Designing a minibinder for a Streptomyces HTH araC/xylS-type domain-containing protein

Target sequence: MARPGGQSQFSARLTAKRADDSAVRRVMDAVTGDPAADHDLGSLARSAGLSTRHLGRLFRSRLGMTPGQYVEAVRTEAAQVLLEGSGHSIEEVARLAGFGSSETLRRVFQHRLGIAPTTYRARFRSTVTAPSPS

Starting binder: MPEKSFEELLSMVKDPALRKFFLKVRKDIEEFFKKVAGVKEDREFEREVSEFIKELAKKQSLPAHPYLLDLSEEILKYWLEMKKRA

In silico complex, binder last:
């Protein structure tokens, strides 16, 4: 019968991974729960109970991205939701999603989605109304 | 058989929302199991899971990202269970 010597090393690594994953989940929850809050690296590390260096390593190893990249992705999604479902100006969308300015929102949208926020709104918020209702 | 491995993995998960996520990414999980069919060493398997999760993160919407960590954990638990049966 096999004995647990090698499996106890695996089990110990899995236990350690779970603890680290709990910290990553806390950051993800904090960011998704309030995308517009100040999510600098120090603040995120504090919410995780980790150093900034350790948080950065975990995000890269687990998700292949930095904490800052994660924040930007969440803010982009928040902006998409606002553009689809509200009449807020582009400037208001930028502030509500946490980009700070419409210039930043436009730059991020171009980089991540390849289109301007106004183009995104026109494409994905359009009503069921035909161009010339009869 | 990747489909059988998926069904066994899914049987370990009780939470309906997590089950729904696993079903959403079923084909990716089956492809993963096909890729790792010849892997025998714990460290190699762990590396393959890590790479799988990172690649999957590039494809998934942000609401699914917390479940990626759960998927990683369940695959590693499944590996431990399979090693016990060998």
């Amino acid at each position: 019968m096999a004995r647990p010597g090698g499996q106890s090393q695996f089990s110990a690594r899995l236990t350690a991974k779970r603890a680290d994953d709990s910290a990553v989940r806390r950051v993800m929850d904090a960011v998704t729960g309030d995308p517009a809050a100040d999510h600098d690296l120090g603040s995120l590390a504090r919410s995780a109970g980790l150093s900034t260096r350790h948080l950065g390593r975990l995000f890269r190893s687990r998700l292949g991205m930095t904490p800052g990249q994660y924040v930007e992705a969440v803010r982009t999604e928040a902006a998409q939701v606002l553009l689809e479902g509200s009449g807020h100006s582009i400037e208001e969308v930028a502030r509500l999603a946490g980009f700070g300015s419409s210039e930043t929102l436009r730059r991020v949208f171009q980089h991540r989605l390849g289109i301007a926020p106004t183009t995104y709104r026109a494409r994905f918020r359009s009503t069921v109304t035909a161009p010339s209702p009869s | 058989m990747p489909e059988k491995s998926f069904e066994e993995l899914l049987s370990m998960v009780k939470d309906p929302a997590l089950r729904k996520f696993f079903l959403k990414v079923r084909k990716d999980i089956e492809e993963f199991f096909k890729k790792v069919a010849g892997v025998k060493e714990d460290r190699e398997f762990e590396r393959e899971v890590s790479e799988f999760i990172k690649e999957l993160a590039k494809k998934q919407s942000l609401p699914a990202h917390p479940y990626l960590l759960d998927l990683s954990e369940e695959i590693l638990k499944y590996w431990l269970e399979m090693k016990k049966r060998a």

All structures and binding effects described here are computed predictions, not measurements.

Problem. How do the binder mutations Pro63Val and Lys84Trp, in helix 4, compare with the reference (the best design so far, initially the starting binder)?

Solution. The variant ranks about the same, so the reference stays. Before and after, position 63 only grazes target Glu77 and position 84 only grazes target Gln7, which may explain the tolerance.

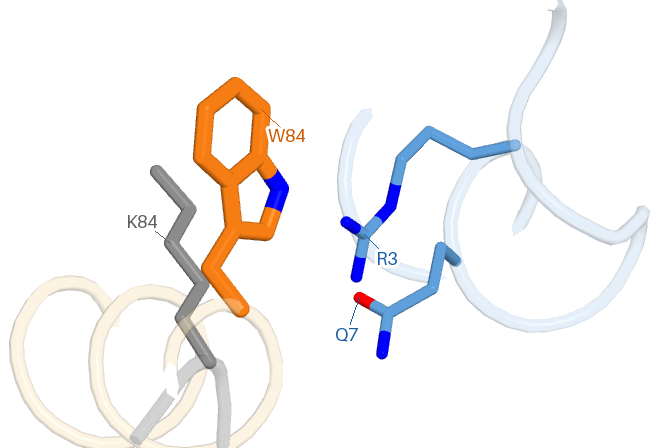
Lys84Trp with target Arg3 and Gln7; close-ups show old side chains gray, new ones orange and target residues blue. Dashes in these pictures mark polar contacts in a single prediction; only those that persist from model to model count as bonds in the text.

Problem. What do Arg43Trp and Lys54Asn do in helix 3?

Solution. Predicted binding is far worse. In the reference, Arg43 lies against target Arg13 despite their like charges, and Lys54 against target Leu63 and Gly64. Asparagine may lack the reach, but the variant has no reliable placement to inspect.

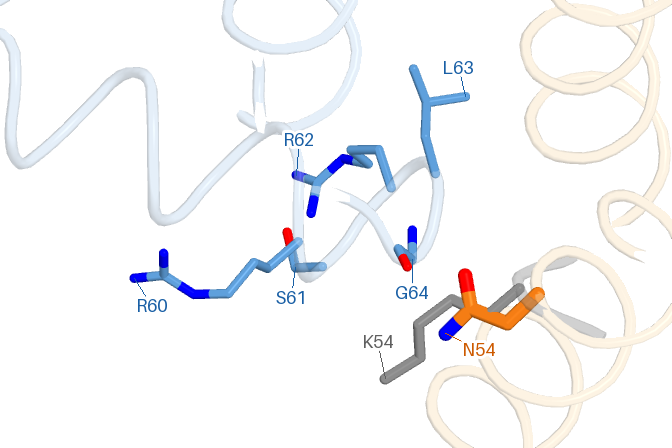
Lys54Asn with target residues Arg60 through Gly64.

Problem. How does Ala57Arg in helix 3 fare with Leu76Ile in helix 4?

Solution. The pair ranks far lower, with an uncertain binding position. Ala57 originally skims target Leu63, while Leu76 nestles against target Phe10, Leu14 and Lys17. Arginine's bulk or isoleucine's branching near the backbone could spoil the fit.

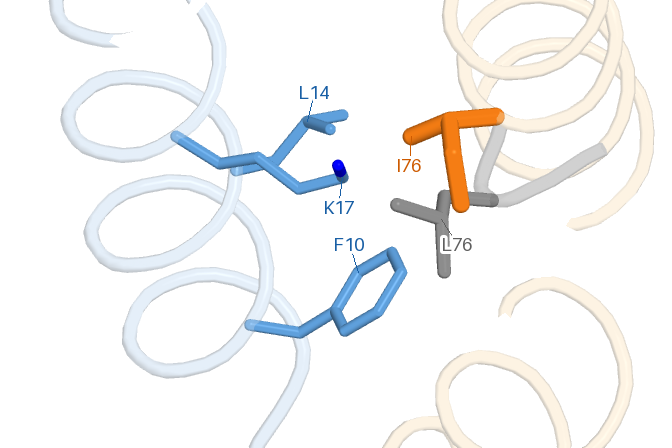
Leu76Ile with target Phe10, Leu14 and Lys17.

Problem. What follows from Arg43Asp and Glu73Trp?

Solution. The variant is predicted to bind far worse. Asp43 turns the like-charge encounter with target Arg13 into a salt bridge. Trp73, in helix 4, gives up a salt bridge to target Arg18 but rests against it and target Leu14, and binder Lys77 no longer sits near that arginine. These mostly attractive changes do not explain the decline.

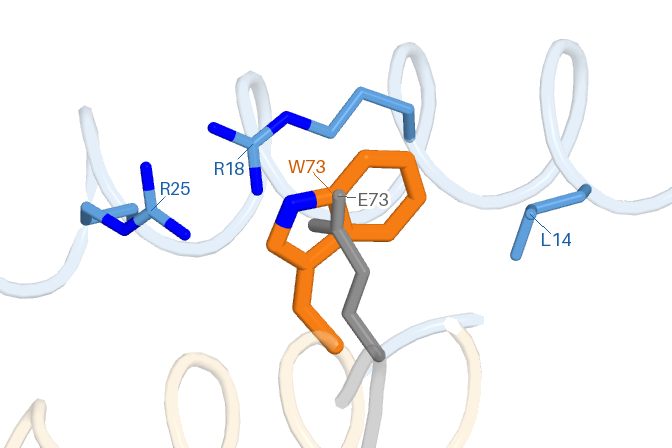
Glu73Trp with target Leu14, Arg18 and Arg25.

Problem. How do Glu46Lys, Leu68Phe and Lys84Glu fare together?

Solution. They rank far lower, and no dependable complex emerges. Glu46, in helix 3, normally touches target Phe10 and forms a salt bridge with target Arg13, which lysine would probably repel. The changes at Leu68, which meets target Leu63, and at peripheral Lys84 may also contribute.

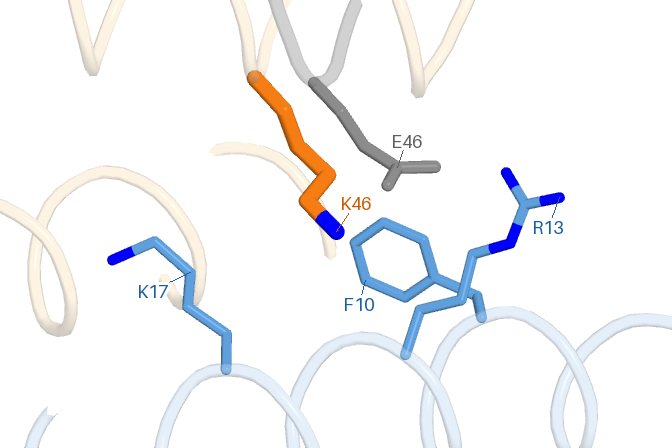
Glu46Lys with target Phe10, Arg13 and Lys17.

Problem. What happens with Glu73Gln and Lys84Val?

Solution. The ranking hardly moves, and the reference is retained. Gln73 still leans on target Arg18, exchanging the salt bridge for a hydrogen bond to target Asp21. Val84, like lysine, just brushes target Gln7. A negative charge at 73 therefore seems dispensable.

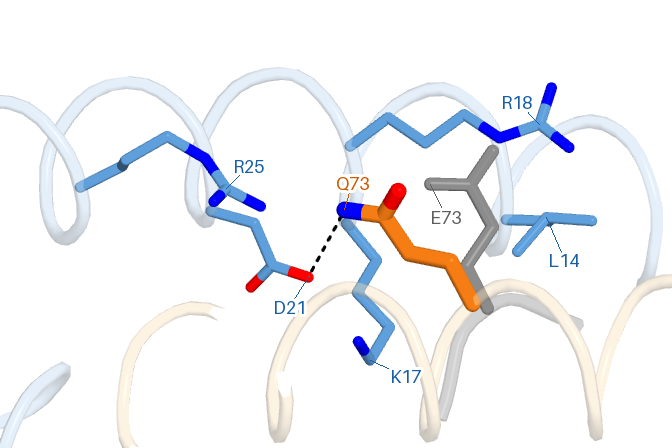
Glu73Gln with target Leu14, Lys17, Arg18, Asp21 and Arg25.

Problem. How does helix 4 respond to Pro63Ser, Ser72Leu and Leu80Glu?

Solution. This variant ranks far lower. Position 63 still grazes target Glu77, but Leu72 cannot make serine's hydrogen bond to target Lys17, and binder Leu69 loses target Asp21. Glu80 trades target Gln7 for a hydrogen bond to target Ser11. It also puts a charge against target Phe10, plausibly a poor substitute for leucine.

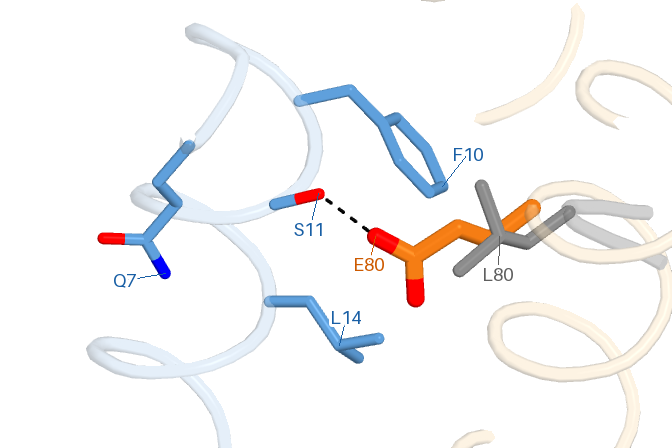
Leu80Glu with target Gln7, Phe10, Ser11 and Leu14.

Problem. What do Ala64Asn and Glu73Phe do in helix 4?

Solution. The variant ranks higher and becomes the reference. Phe73 replaces the salt bridge with packing against target Leu14 and Arg18, and binder Lys77 is no longer near Arg18. A flat ring can suit both leucine and arginine. Tryptophan made the same contacts in a much poorer variant, so ring size or the accompanying mutations may matter. Position 64 has no stable target contact either way, though its contribution remains untested alone.

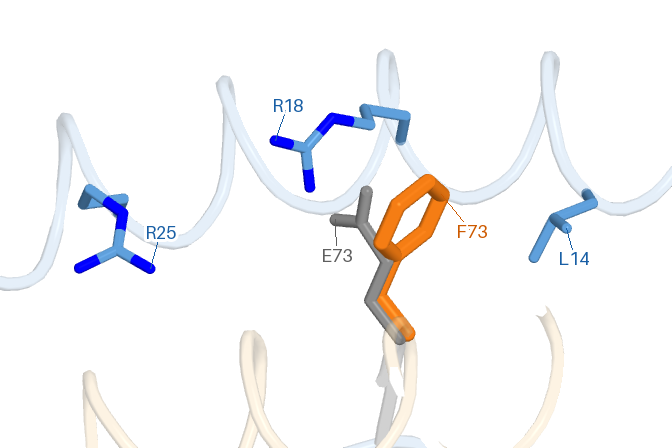
Glu73Phe with target Leu14, Arg18 and Arg25.

Problem. How do Asp42Ala, Ser61Ala and Leu68Val compare with the reference?

Solution. Predicted binding falls steeply. Position 42 still meets target Phe10, and 68 still skims target Leu63. Loop residue 61 loses a light touch on target Glu77, and binder Leu69 loses target Arg62. These modest shifts leave the size of the drop unexplained.

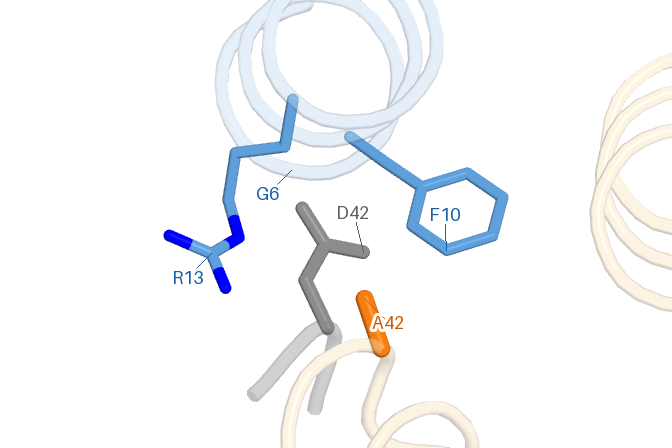
Asp42Ala with target Gly6, Phe10 and Arg13.

Problem. What results from Lys54Arg in helix 3 and His65Ile in helix 4?

Solution. The pair is predicted to bind better, and both mutations are kept. Arg54 retains lysine's contact with target Gly64 and reaches target Ser61, hydrogen-bonding to its backbone as binder Ser50 ceases to. Where histidine only skirted a hydrophobic patch, Ile65 settles on target Leu63, as does binder Leu68. Arginine's reach and the added nonpolar packing may both help.

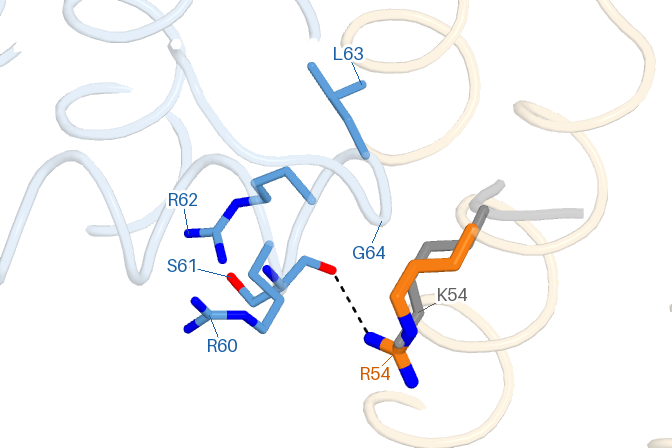
Lys54Arg with target residues Arg60 through Gly64.

Problem. What is the effect of Arg43Phe, Leu69Phe and Leu76Phe?

Solution. The variant ranks far lower and cannot be placed reliably. The reference has Arg43 on target Arg13, Leu76 beside target Phe10, and Leu69 among target Asp21, Val24, Arg25, Met28 and Arg62. The leucine sites may be too snug for rings.

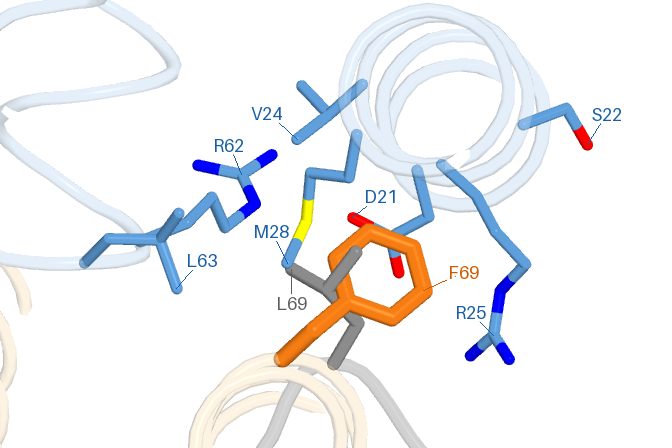
Leu69Phe with target Asp21, Ser22, Val24, Arg25, Met28, Arg62 and Leu63.

Problem. How do Glu46Tyr and Leu69Tyr fare?

Solution. They are predicted to bind far worse, with no trustworthy arrangement of the complex. Tyr46 cannot keep the salt bridge to target Arg13, and Tyr69 puts another ring in leucine's enclosed site. Either could be responsible.

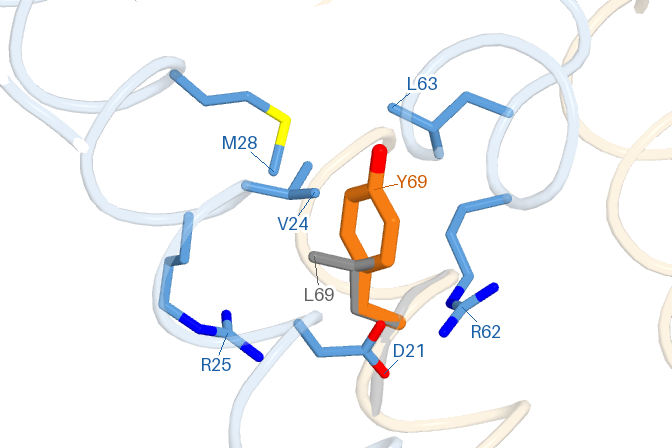
Leu69Tyr, overlaid on the reference's pose, with target Asp21, Val24, Arg25, Met28, Arg62 and Leu63.

Problem. What do Ser50Leu and Ile53Leu do in helix 3?

Solution. The variant ranks lower. Leu50 presses on target Ser61, which serine only brushed, and position 53 shifts its faint contact from target Arg62 to Ser61. Binder Arg54 loses its hydrogen bond and its contact with target Gly64, perhaps through crowding. Target Leu63 now meets binder Leu69 instead of Leu68.

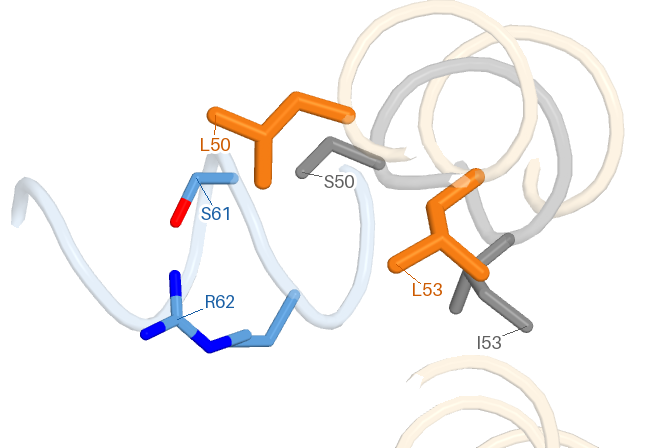
Ser50Leu and Ile53Leu with target Ser61 and Arg62.

Problem. What happens when Ile53Leu accompanies Lys83Arg?

Solution. Predicted binding is far worse. Position 53 loses its faint contact with target Arg62. In helix 4, position 83 loses a backbone-to-backbone hydrogen bond with target Ala2 and merely grazes target Gln7. Both Leu53 variants decline, suggesting a preference for isoleucine, though neither isolates it.

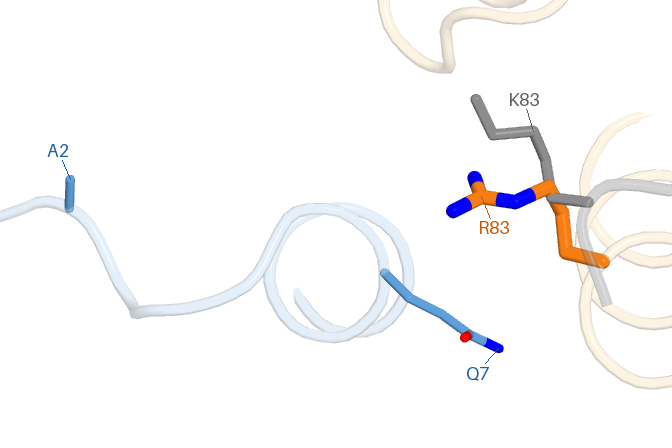
Lys83Arg with target Ala2 and Gln7.

Problem. How do Met1Pro, Leu62Pro and Ile65Phe fare together?

Solution. The variant ranks higher and becomes the reference. Phe65 extends beyond target Leu63 to target Met28, Met65 and Tyr70, a hydrophobic surface suited to a broad ring. Pro62, early in helix 4 where proline is easily accommodated, gives up target Tyr70 but keeps target Ala73, Val74 and Glu77. Target Leu63 gains binder Arg54 and loses binder Leu68. Position 1 makes no lasting contact in either form. The mutations at 62 and 65 may work together.

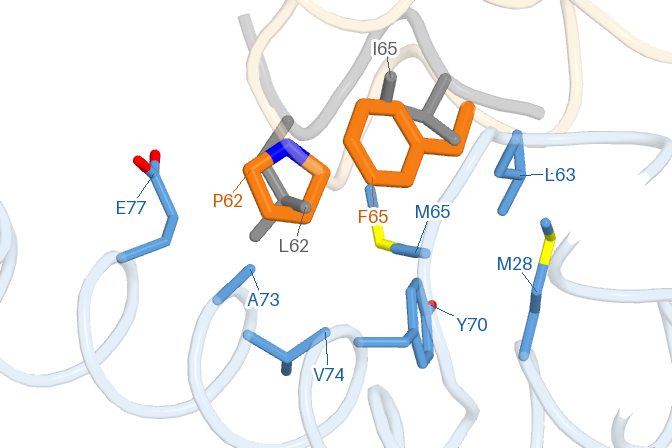
Leu62Pro and Ile65Phe with target Met28, Leu63, Met65, Tyr70, Ala73, Val74 and Glu77.

Problem. What follows from Arg54Lys, Pro62Arg and Trp79Met?

Solution. The ranking drops far below the reference. Lys54 loses the backbone hydrogen bond and keeps only target Gly64. Arg62 gains a salt bridge to target Glu77 but approaches the like-charged target Arg112. In helix 4, Met79 loses tryptophan's contact with target Phe10, while binder Leu80 gains target Ser11. The losses apparently outweigh the gains.

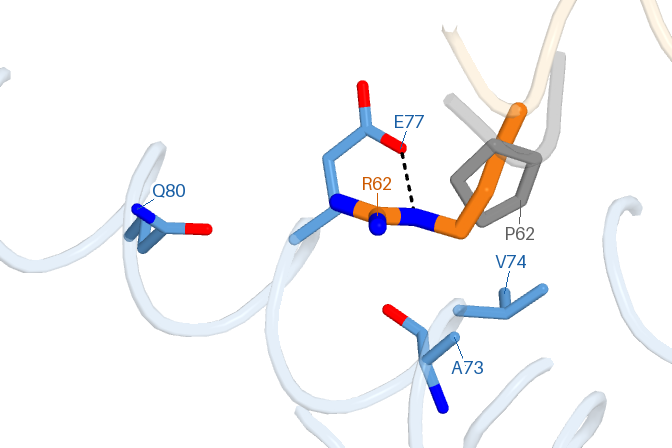
Pro62Arg with target Ala73, Val74, Glu77 and Gln80.

The best design carries Met1Pro, Lys54Arg, Leu62Pro, Ala64Asn, His65Phe and Glu73Phe. It ranks far higher than the start, with a confidently predicted interface.

Final binder: PPEKSFEELLSMVKDPALRKFFLKVRKDIEEFFKKVAGVKEDREFEREVSEFIRELAKKQSPPNFPYLLDLSFEILKYWLEMKKRA

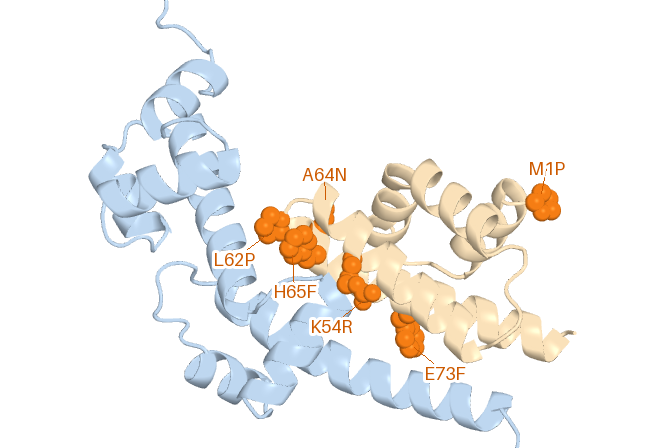
The final complex, with the target pale blue, the binder pale orange and side chains differing from the start as orange spheres.

The predictions favor a largely hydrophobic face on binder helix 4. Pro62 covers target Ala73 and Val74, Phe65 the patch around target Leu63, and Leu69 the site by target Val24 and Met28. Phe73 lies on target Leu14 and Arg18, while Leu76, Trp79 and Leu80 gather around target Phe10. Polar support comes from binder Glu46 to target Arg13, Asp70 to target Arg25, Ser72 to target Lys17, and Arg54 to the backbone of target Ser61.

Because the mutations come in groups, the cautions are inferences. The predictions discourage rings at binder position 69, charge at 80, bulk at 50, and replacing Arg43, Glu46, Ile53, Arg54, Leu76 or Trp79. Positions 63 and 84 appear more permissive, and an added salt bridge is no guarantee of better predicted binding.